# Shaping a minibinder against a phage tail assembly chaperone

The target is a tail assembly chaperone protein from unclassified Caudoviricetes, possibly one domain of it: MIINGKEITAKPIDFNATIELNDLGGDIYSFGTKPLAALRAYLAYCEGVSAEEAGQEIEAHIIGGGGLSDLSTAFMKACDDSAFFKAMITKAKTAEKKQAKNA

The starting design is a 93-residue minibinder: PSLPEEVDELVEKEEKEAEEGDKDLKLFLIFLKILVASMRKVAPKISDPKEIRRALKKLAKKWVDDFFDIMDLDEESAKKVKKVAKKVEKILN

A model of the two together, with the target as the first chain:
């Protein structure tokens, strides 16, 4: 993907990535309510820079006429391809079924 | 069924019906998978059972609106995504 004229390789999301994203101010589970925070964190994670630096790049990108569709696409595809995220989805579904059975 | 399960079942159905060229629709379905995961994470934190469905409906409506705010969909893709989004809204209401 290209952000602010720089080509950036989307990184996979594993367990360590989710911890780094959270430390960068991004939470996968709040993507829909805080999408800018999640996207800033993912960009910072992909580049190995601070959340503040990534935020400045996003601002410059938007001022230059860019959009967030490519960054959003990269993030969502990384979640969908993540074996860790798939396992967490399965674990949450199983826990919900156990609660329904006990009710 | 629970609200997360209703949305999850819709996503599974729509994934089977989605065509290879429907990339924006497929992205929306991924977005809904993340929403379902979010709803399943939030629901146990709500102590009042009567409030769980209301809170999850509010969360999910915000998610759908935000998807359209951050994605630059062409007119044809937007129609396909809106069709599925309306099915989600029926579940939420």
């Amino acid at each position: 993907m290209i952000i602010n004229g720089k080509e950036i390789t989307a990184k996979p999301i594993d367990f360590n990535a989710t911890i780094e994203l959270n430390d960068l101010g991004g939470d996968i589970y709040s993507f829909g309510t805080k999408p800018l925070a999640a996207l800033r964190a993912y960009l910072a994670y992909c580049e190995g820079v601070s959340a503040e630096e990534a935020g400045q790049e996003i601002e410059a990108h938007i001022i230059g006429g860019g959009g967030l569709s490519d960054l959003s696409t990269a993030f969502m595809k990384a979640c969908d391809d993540s074996a860790f995220f798939k396992a967490m989805i399965t674990k949450a579904k199983t826990a919900e079924k156990k609660q329904a059975k006990n009710a | 069924p629970s609200l997360p399960e209703e949305v999850d079942e819709l996503v599974e159905k729509e994934e089977k019906e989605a065509e290879e060229g429907d990339k924006d629709l497929k992205l929306f379905l991924i977005f809904l998978k993340i929403l379902v995961a979010s709803m399943r994470k939030v629901a146990p934190k709500i102590s009042d059972p009567k409030e769980i469905r209301r809170a999850l409906k509010k969360l999910a409506k915000k998610w759908v609106d935000d998807f359209f705010d951050i994605m630059d969909l062409d007119e044809e893709s937007a129609k396909k995504v809106k069709k599925v989004a309306k099915k989600v809204e029926k579940i939420l209401n």

The site is mostly helical. It spans the target's I28 to L39, a stretch from G67 to F85, and a further surface from I89 to Q99. The binder meets it with three helices and nearby loops.

All structures and binding effects here are model predictions, and experiments might show something different. Each variant is built on the current lead, initially the starting design, and compared with it. Residues belong to the binder unless marked as the target's.

## 1. What does D69F do in helix 3?

With D69F, computed binding goes up sharply. The aspartate has no steady partner, whereas phenylalanine packs against target L36, probably covering exposed hydrophobic surface. Nearby, W63 gains a hydrogen bond to target T33 and I70 a backbone hydrogen bond to target S69, although A37 and W63 each lose some packing. This variant becomes the current lead.

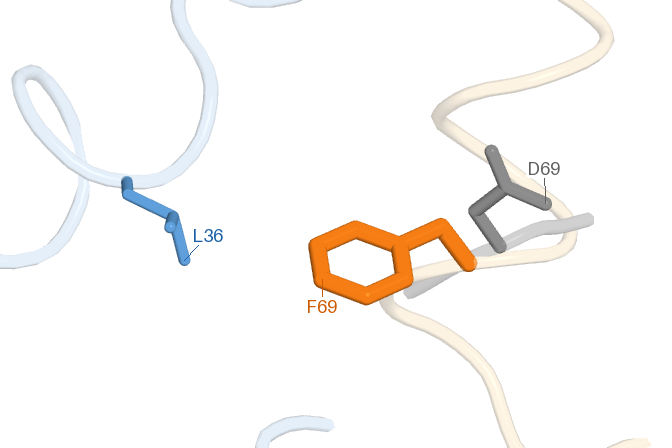
D69F beside target L36, with the old side chain in gray, the new one in orange and target residues in blue. Throughout, dashed lines are the polar contacts of just the one model drawn; the text goes by what most predictions agree on, which may be fewer bonds.

## 2. How do I34Y, S38T and R40W fare together?

This helix 2 variant is expected to be a much weaker binder and is set aside. Y34 still meets target C79 and F85 but loses I28. T38 preserves the hydrogen bond to the backbone of target Y29. W40 packs where arginine did but cannot form its salt bridge with target E96. No single replacement can be assigned the blame.

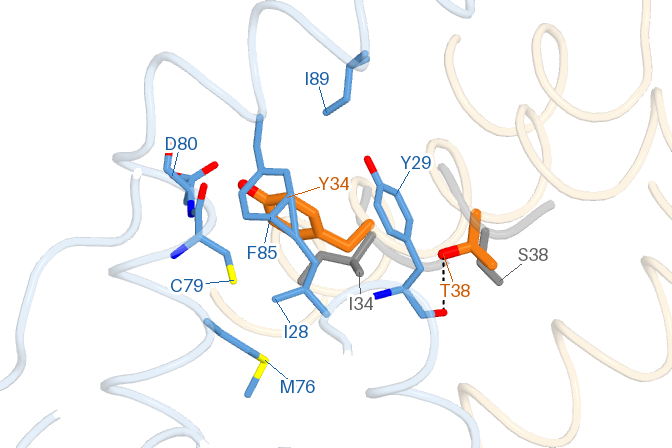
I34Y and S38T with target I28, Y29, C79, F85 and their neighbors.

## 3. What happens with M71K in the loop after helix 3?

M71K is computed to be strongly unfavorable, so methionine stays. Lysine adds hydrogen bonds to target S69 and T73 but gives up packing on target M76, and D72 loses its backbone hydrogen bond to target S69. The new bonds may not repay the cost of bringing a charge into a partly nonpolar spot.

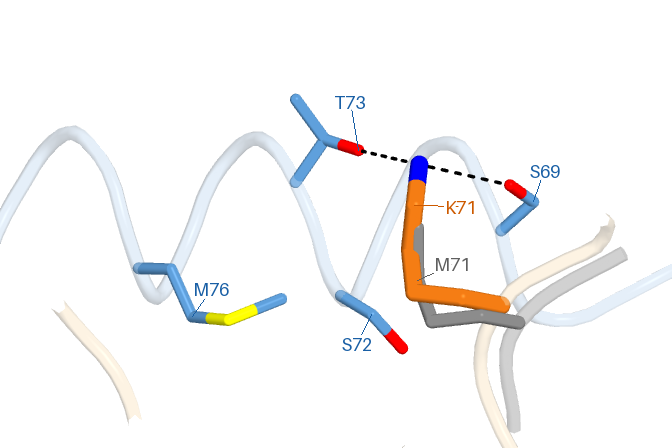
M71K with target S69, S72, T73 and M76.

## 4. What comes of combining R40L, F67W and M71Q?

The combination is predicted to bind far more weakly and is dropped. L40 keeps its packing but forfeits the salt bridge with target E96. W67 meets target M76 as phenylalanine did, while Q71 trades that residue for hydrogen bonds to target S72 and T73. Binder F31 also loses target G32 and M76. Any of these changes could contribute.

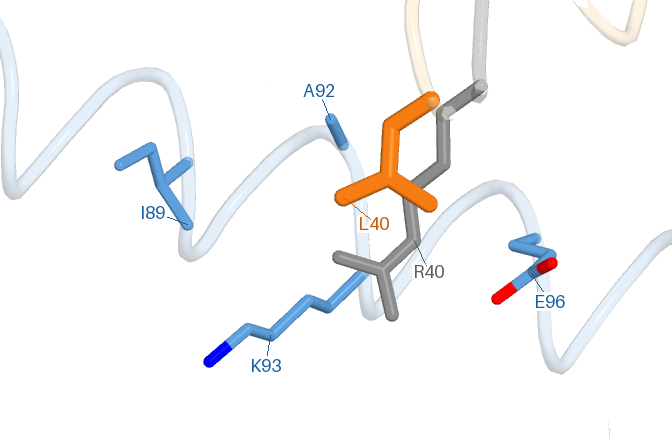
R40L with target I89, A92, K93 and E96.

## 5. How does K62V affect helix 3?

K62V is expected to help, and it joins the current lead. Lysine packs against target T33, while the shorter valine only grazes target G32 and T33. No new contact explains the gain, so the benefit may come from removing a long, positively charged side chain.

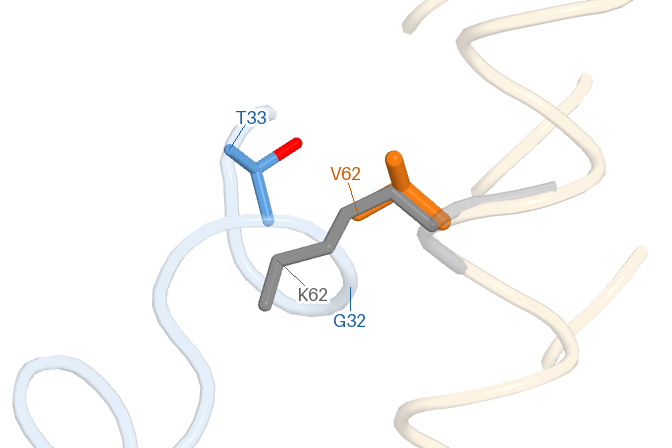
K62V beside target G32 and T33.

## 6. What about V62E at the same position?

V62E leaves computed binding about level, and valine is retained. Glutamate, too, makes only glancing contact with target G32 and T33. That two such different residues perform alike suggests that losing lysine matters more than the choice between them.

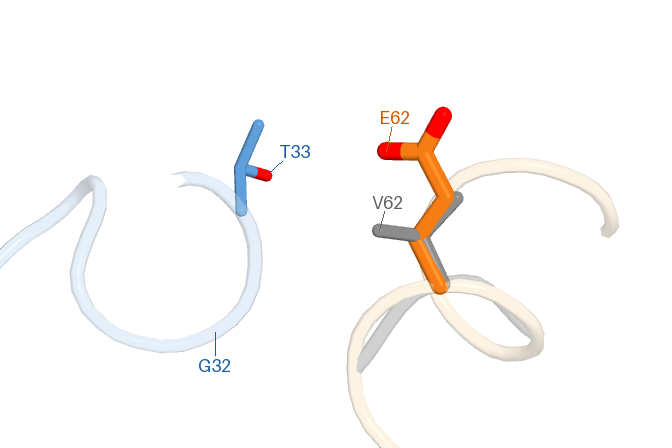
V62E beside target G32 and T33.

## 7. What does E5D do in helix 1?

E5D is expected to hurt and is not kept. Both acids sit near the like charge of target E96, so shortening the side chain leaves the likely repulsion in place. S2 also stops packing against that glutamate, which may account for some of the decline.

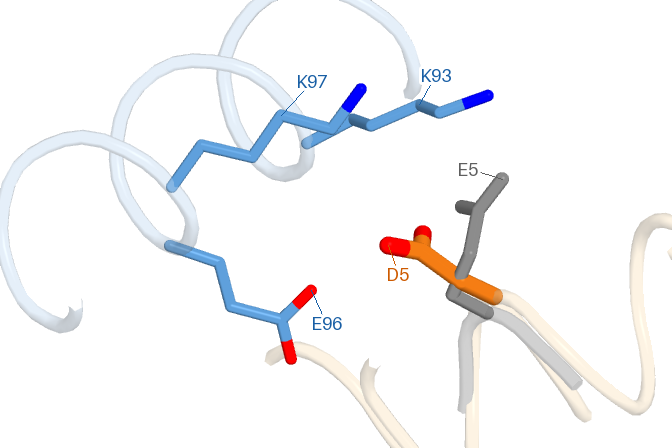
E5D with target K93, E96 and K97.

## 8. How does the binder respond to L27F, R40G and M71F?

Computed binding goes down steeply, leaving the current lead unchanged. In helix 2, F27 keeps target T73 but loses M76 and K77. G40 surrenders arginine's packing and salt bridge, and glycine also tends to destabilize helices. F71 moves from target S69 to M76. The three effects cannot be separated here.

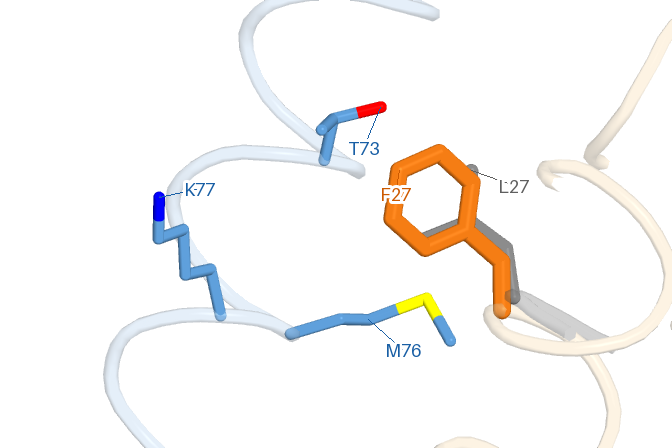
L27F with target T73, M76 and K77.

## 9. What follows from A37I in helix 2?

The A37I variant is predicted to bind much more weakly, so alanine remains. Isoleucine packs against target Y29, F85 and I89, reaching further than alanine, while S2 loses its packing on target E96. The contacts alone do not explain so large a drop. Perhaps the branched side chain crowds the two helical surfaces apart.

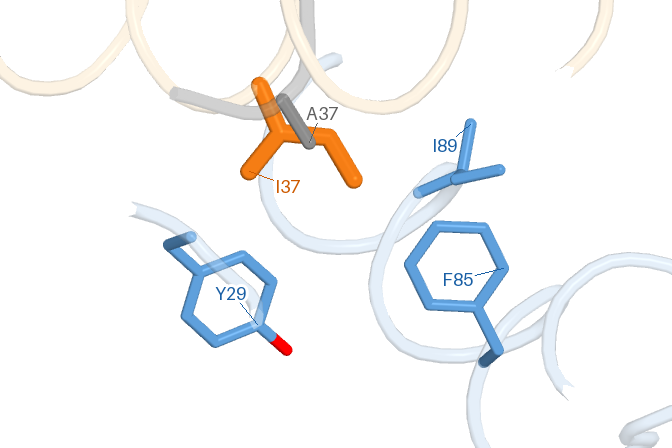
A37I with target Y29, F85 and I89.

## 10. What is the effect of F31V, P44T and W63Q?

Together they are computed to be highly unfavorable and are discarded. In the current lead, binder F31 rests on target F31, G32 and M76, W63 covers target Y29 through G32, and P44 just brushes target Q99. The variant cannot be placed reliably on the target, so its contacts are unknown. Losing two large aromatic rings is a plausible cause.

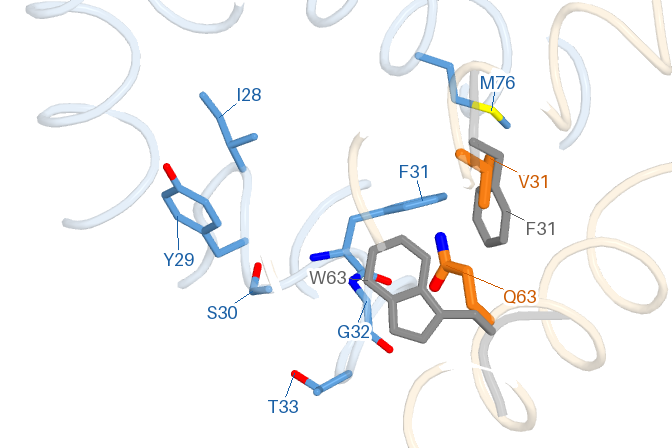
W63Q and F31V with target I28 through T33 and M76.

## 11. How does S38I fare in helix 2?

S38I is expected to hurt considerably, and serine stays. Its hydrogen bond to the backbone of target Y29 gives way to nonpolar packing, and neighboring A37 loses its own contact with that tyrosine. Isoleucine probably leaves a backbone polar group without a partner while adding bulk.

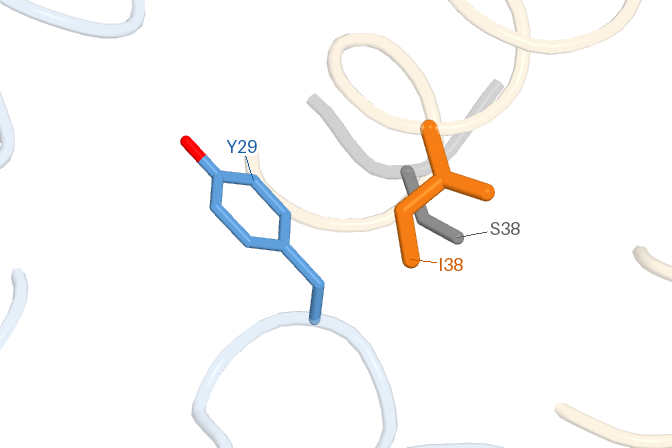
S38I beside target Y29.

## 12. What happens when W63F, I70Y and D72N are made together?

The result is expected to be a far weaker binder and is not carried forward. In the current lead, W63 hydrogen-bonds to target T33, which phenylalanine's ring cannot do. I70 packs against target F31, P35 and S72, and both I70 and D72 hydrogen-bond to target S69. The variant's binding arrangement is too uncertain to show which of these interactions fail.

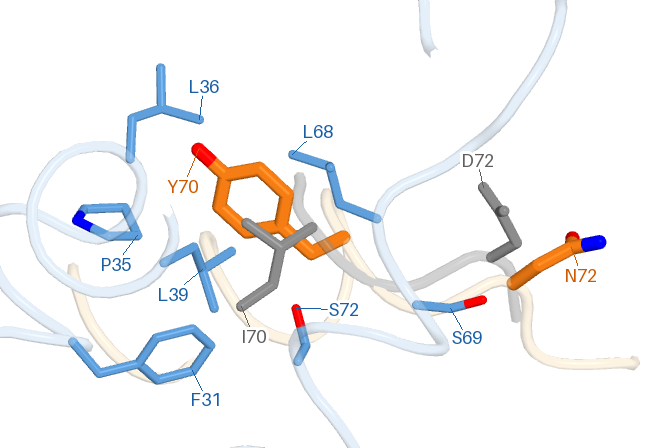
I70Y and D72N with target F31, P35, S69, S72 and their neighbors.

## 13. What does the added hydroxyl of F69Y do?

With F69Y, computed binding goes down, so phenylalanine is kept. Tyrosine still packs against target L36, but its hydroxyl finds no hydrogen bond on the target, and W63 loses its bond to target T33. A purely nonpolar ring appears to suit this patch better.

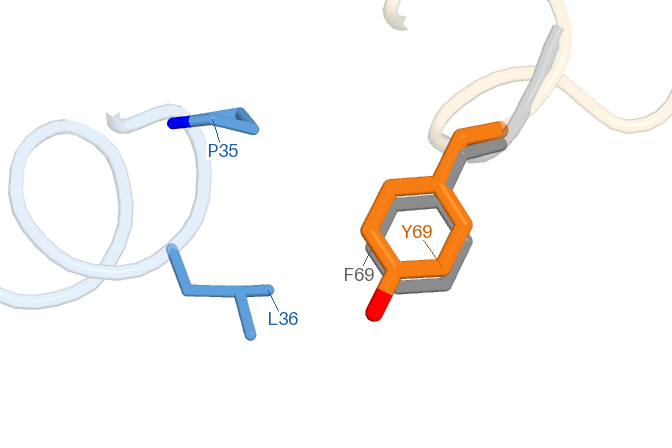
F69Y beside target P35 and L36.

## 14. How does F31W play out in helix 2?

F31W is computed to be very unfavorable and is left out. Tryptophan keeps target F31 and M76 but loses G32. Around it, I34 loses target I28, and W63 loses both target S30 and its hydrogen bond to T33. The larger ring seems to unsettle a closely fitted cluster.

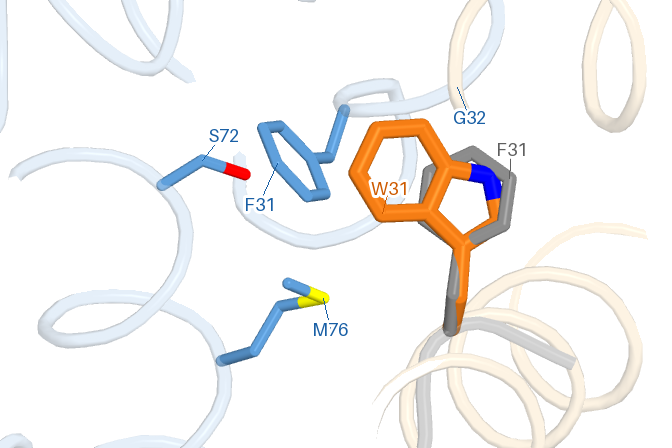
Binder F31W with target F31, G32, S72 and M76.

## 15. What do E5Q, L27V and D66N do as a set?

This variant is predicted to bind more tightly and becomes the current lead. Q5 removes the like charge near target E96. V27 keeps target M76 while releasing T73 and K77, and I34 gains contact with target M76. In helix 3, N66 stays against target P35 and hydrogen-bonds to the backbone of target G32, plausibly because an amide can donate a hydrogen where aspartate cannot. The credit belongs to the set.

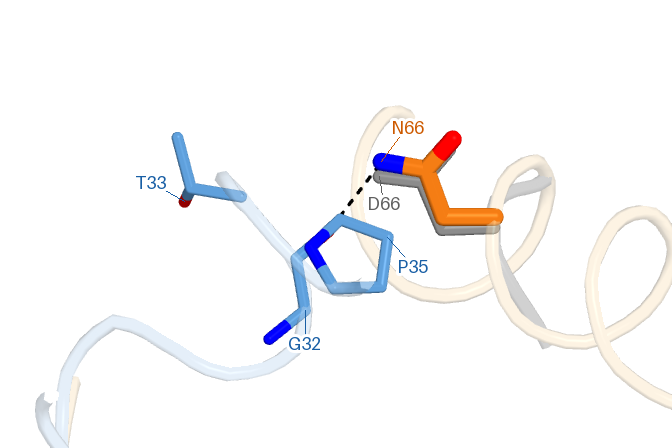
D66N with target G32, T33 and P35.

## 16. What difference does I34L make?

I34L is computed to be roughly neutral, and isoleucine stays. Leucine loses target I28 and M76 but still packs against C79 and F85. An aliphatic side chain of the same size appears sufficient, even with different branching.

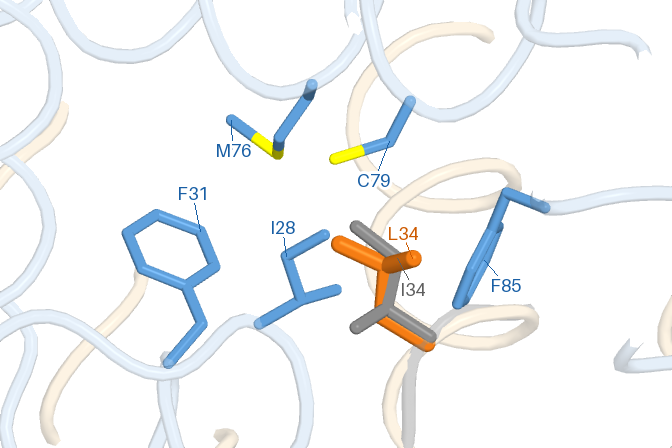
I34L with target I28, F31, M76, C79 and F85.

## 17. What does S2D do in the N-terminal loop?

Computed binding goes down markedly with S2D, which is not adopted. Serine hydrogen-bonds to target E96 and packs against it. Aspartate loses both interactions and sets one negative charge beside another, a likely reason for the drop.

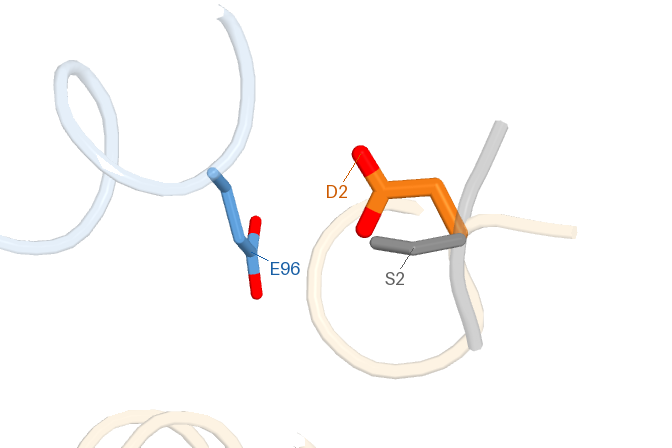
S2D beside target E96.

## 18. How does R40Q fare in helix 2?

The R40Q variant is expected to be a weaker binder, so arginine remains. Arginine lies along target A92, K93 and E96 and forms a salt bridge with the last of these. Glutamine reaches only target A92. This lone replacement suggests that arginine's length and charge are useful, though it cannot separate the two.

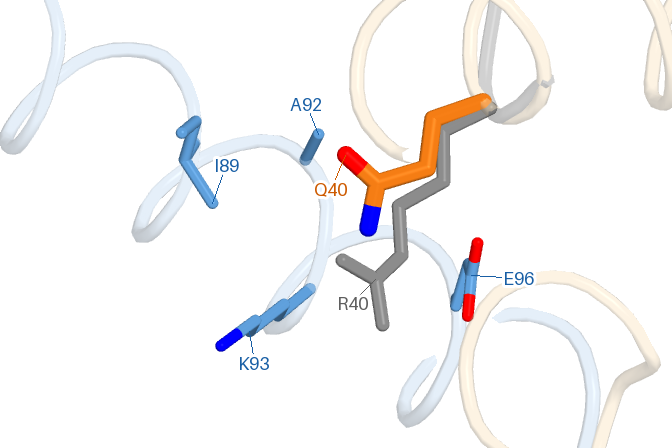
R40Q with target I89, A92, K93 and E96.

## 19. What is the effect of I34V?

I34V is predicted to bind more weakly and is set aside. Valine keeps target I28, M76 and F85 but falls short of C79, and F67 loses target M76. Since both isoleucine and leucine touch target C79, reaching that part of the pocket may be what counts.

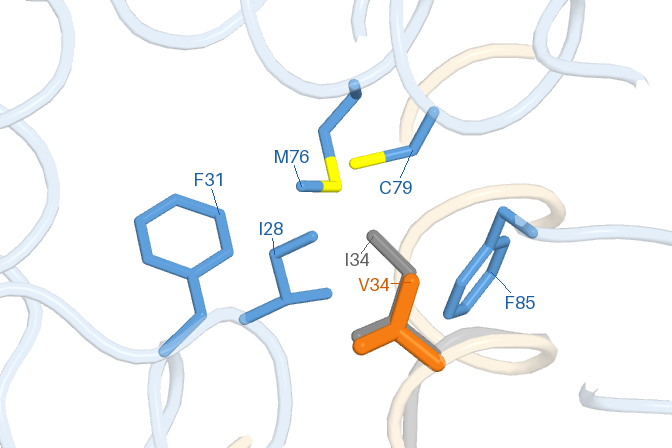
I34V with target I28, F31, M76, C79 and F85.

## The best design and what this target wants

Variant 15 is the best overall, carrying E5Q, L27V, K62V, D66N and D69F. It is predicted to bind far more tightly than the starting design, with a confidently modelled interface.

Its sequence is: PSLPQEVDELVEKEEKEAEEGDKDLKVFLIFLKILVASMRKVAPKISDPKEIRRALKKLAKVWVDNFFFIMDLDEESAKKVKKVAKKVEKILN

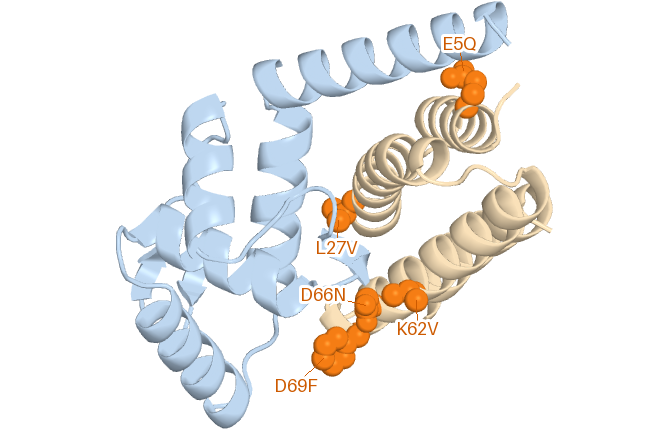
The whole final complex, with the target in pale blue, the binder in pale orange and side chains that differ from the start as orange spheres.

The predictions favor a closely fitted hydrophobic center. Binder F31, W63 and I70 surround target F31, while V27, I30 and F67 cover target M76. Position 31 suits phenylalanine over tryptophan, position 34 isoleucine or leucine, and position 37 a small alanine. Phenylalanine at 69, against target L36, brings the largest predicted gain. Methionine is preferred to lysine at 71, while 62 does better with valine or glutamate than with lysine.

Around this center, the predictions favor well-matched polar groups. S38 hydrogen-bonds to the backbone of target Y29, and S2 and R40 engage target E96. N66 bonds to the backbone of target G32, though it is only tested alongside other replacements. D72 holds target S69, and the salt bridges from D8 to target K93 and from K33 to target D80 persist, but none of these is probed alone.

The changes to avoid, by these predictions, are aspartate near target E96, extra bulk at 31 or 37, a shorter side chain at 34, a hydroxyl on the ring at 69, and removal of the polar interactions at 38 or 40.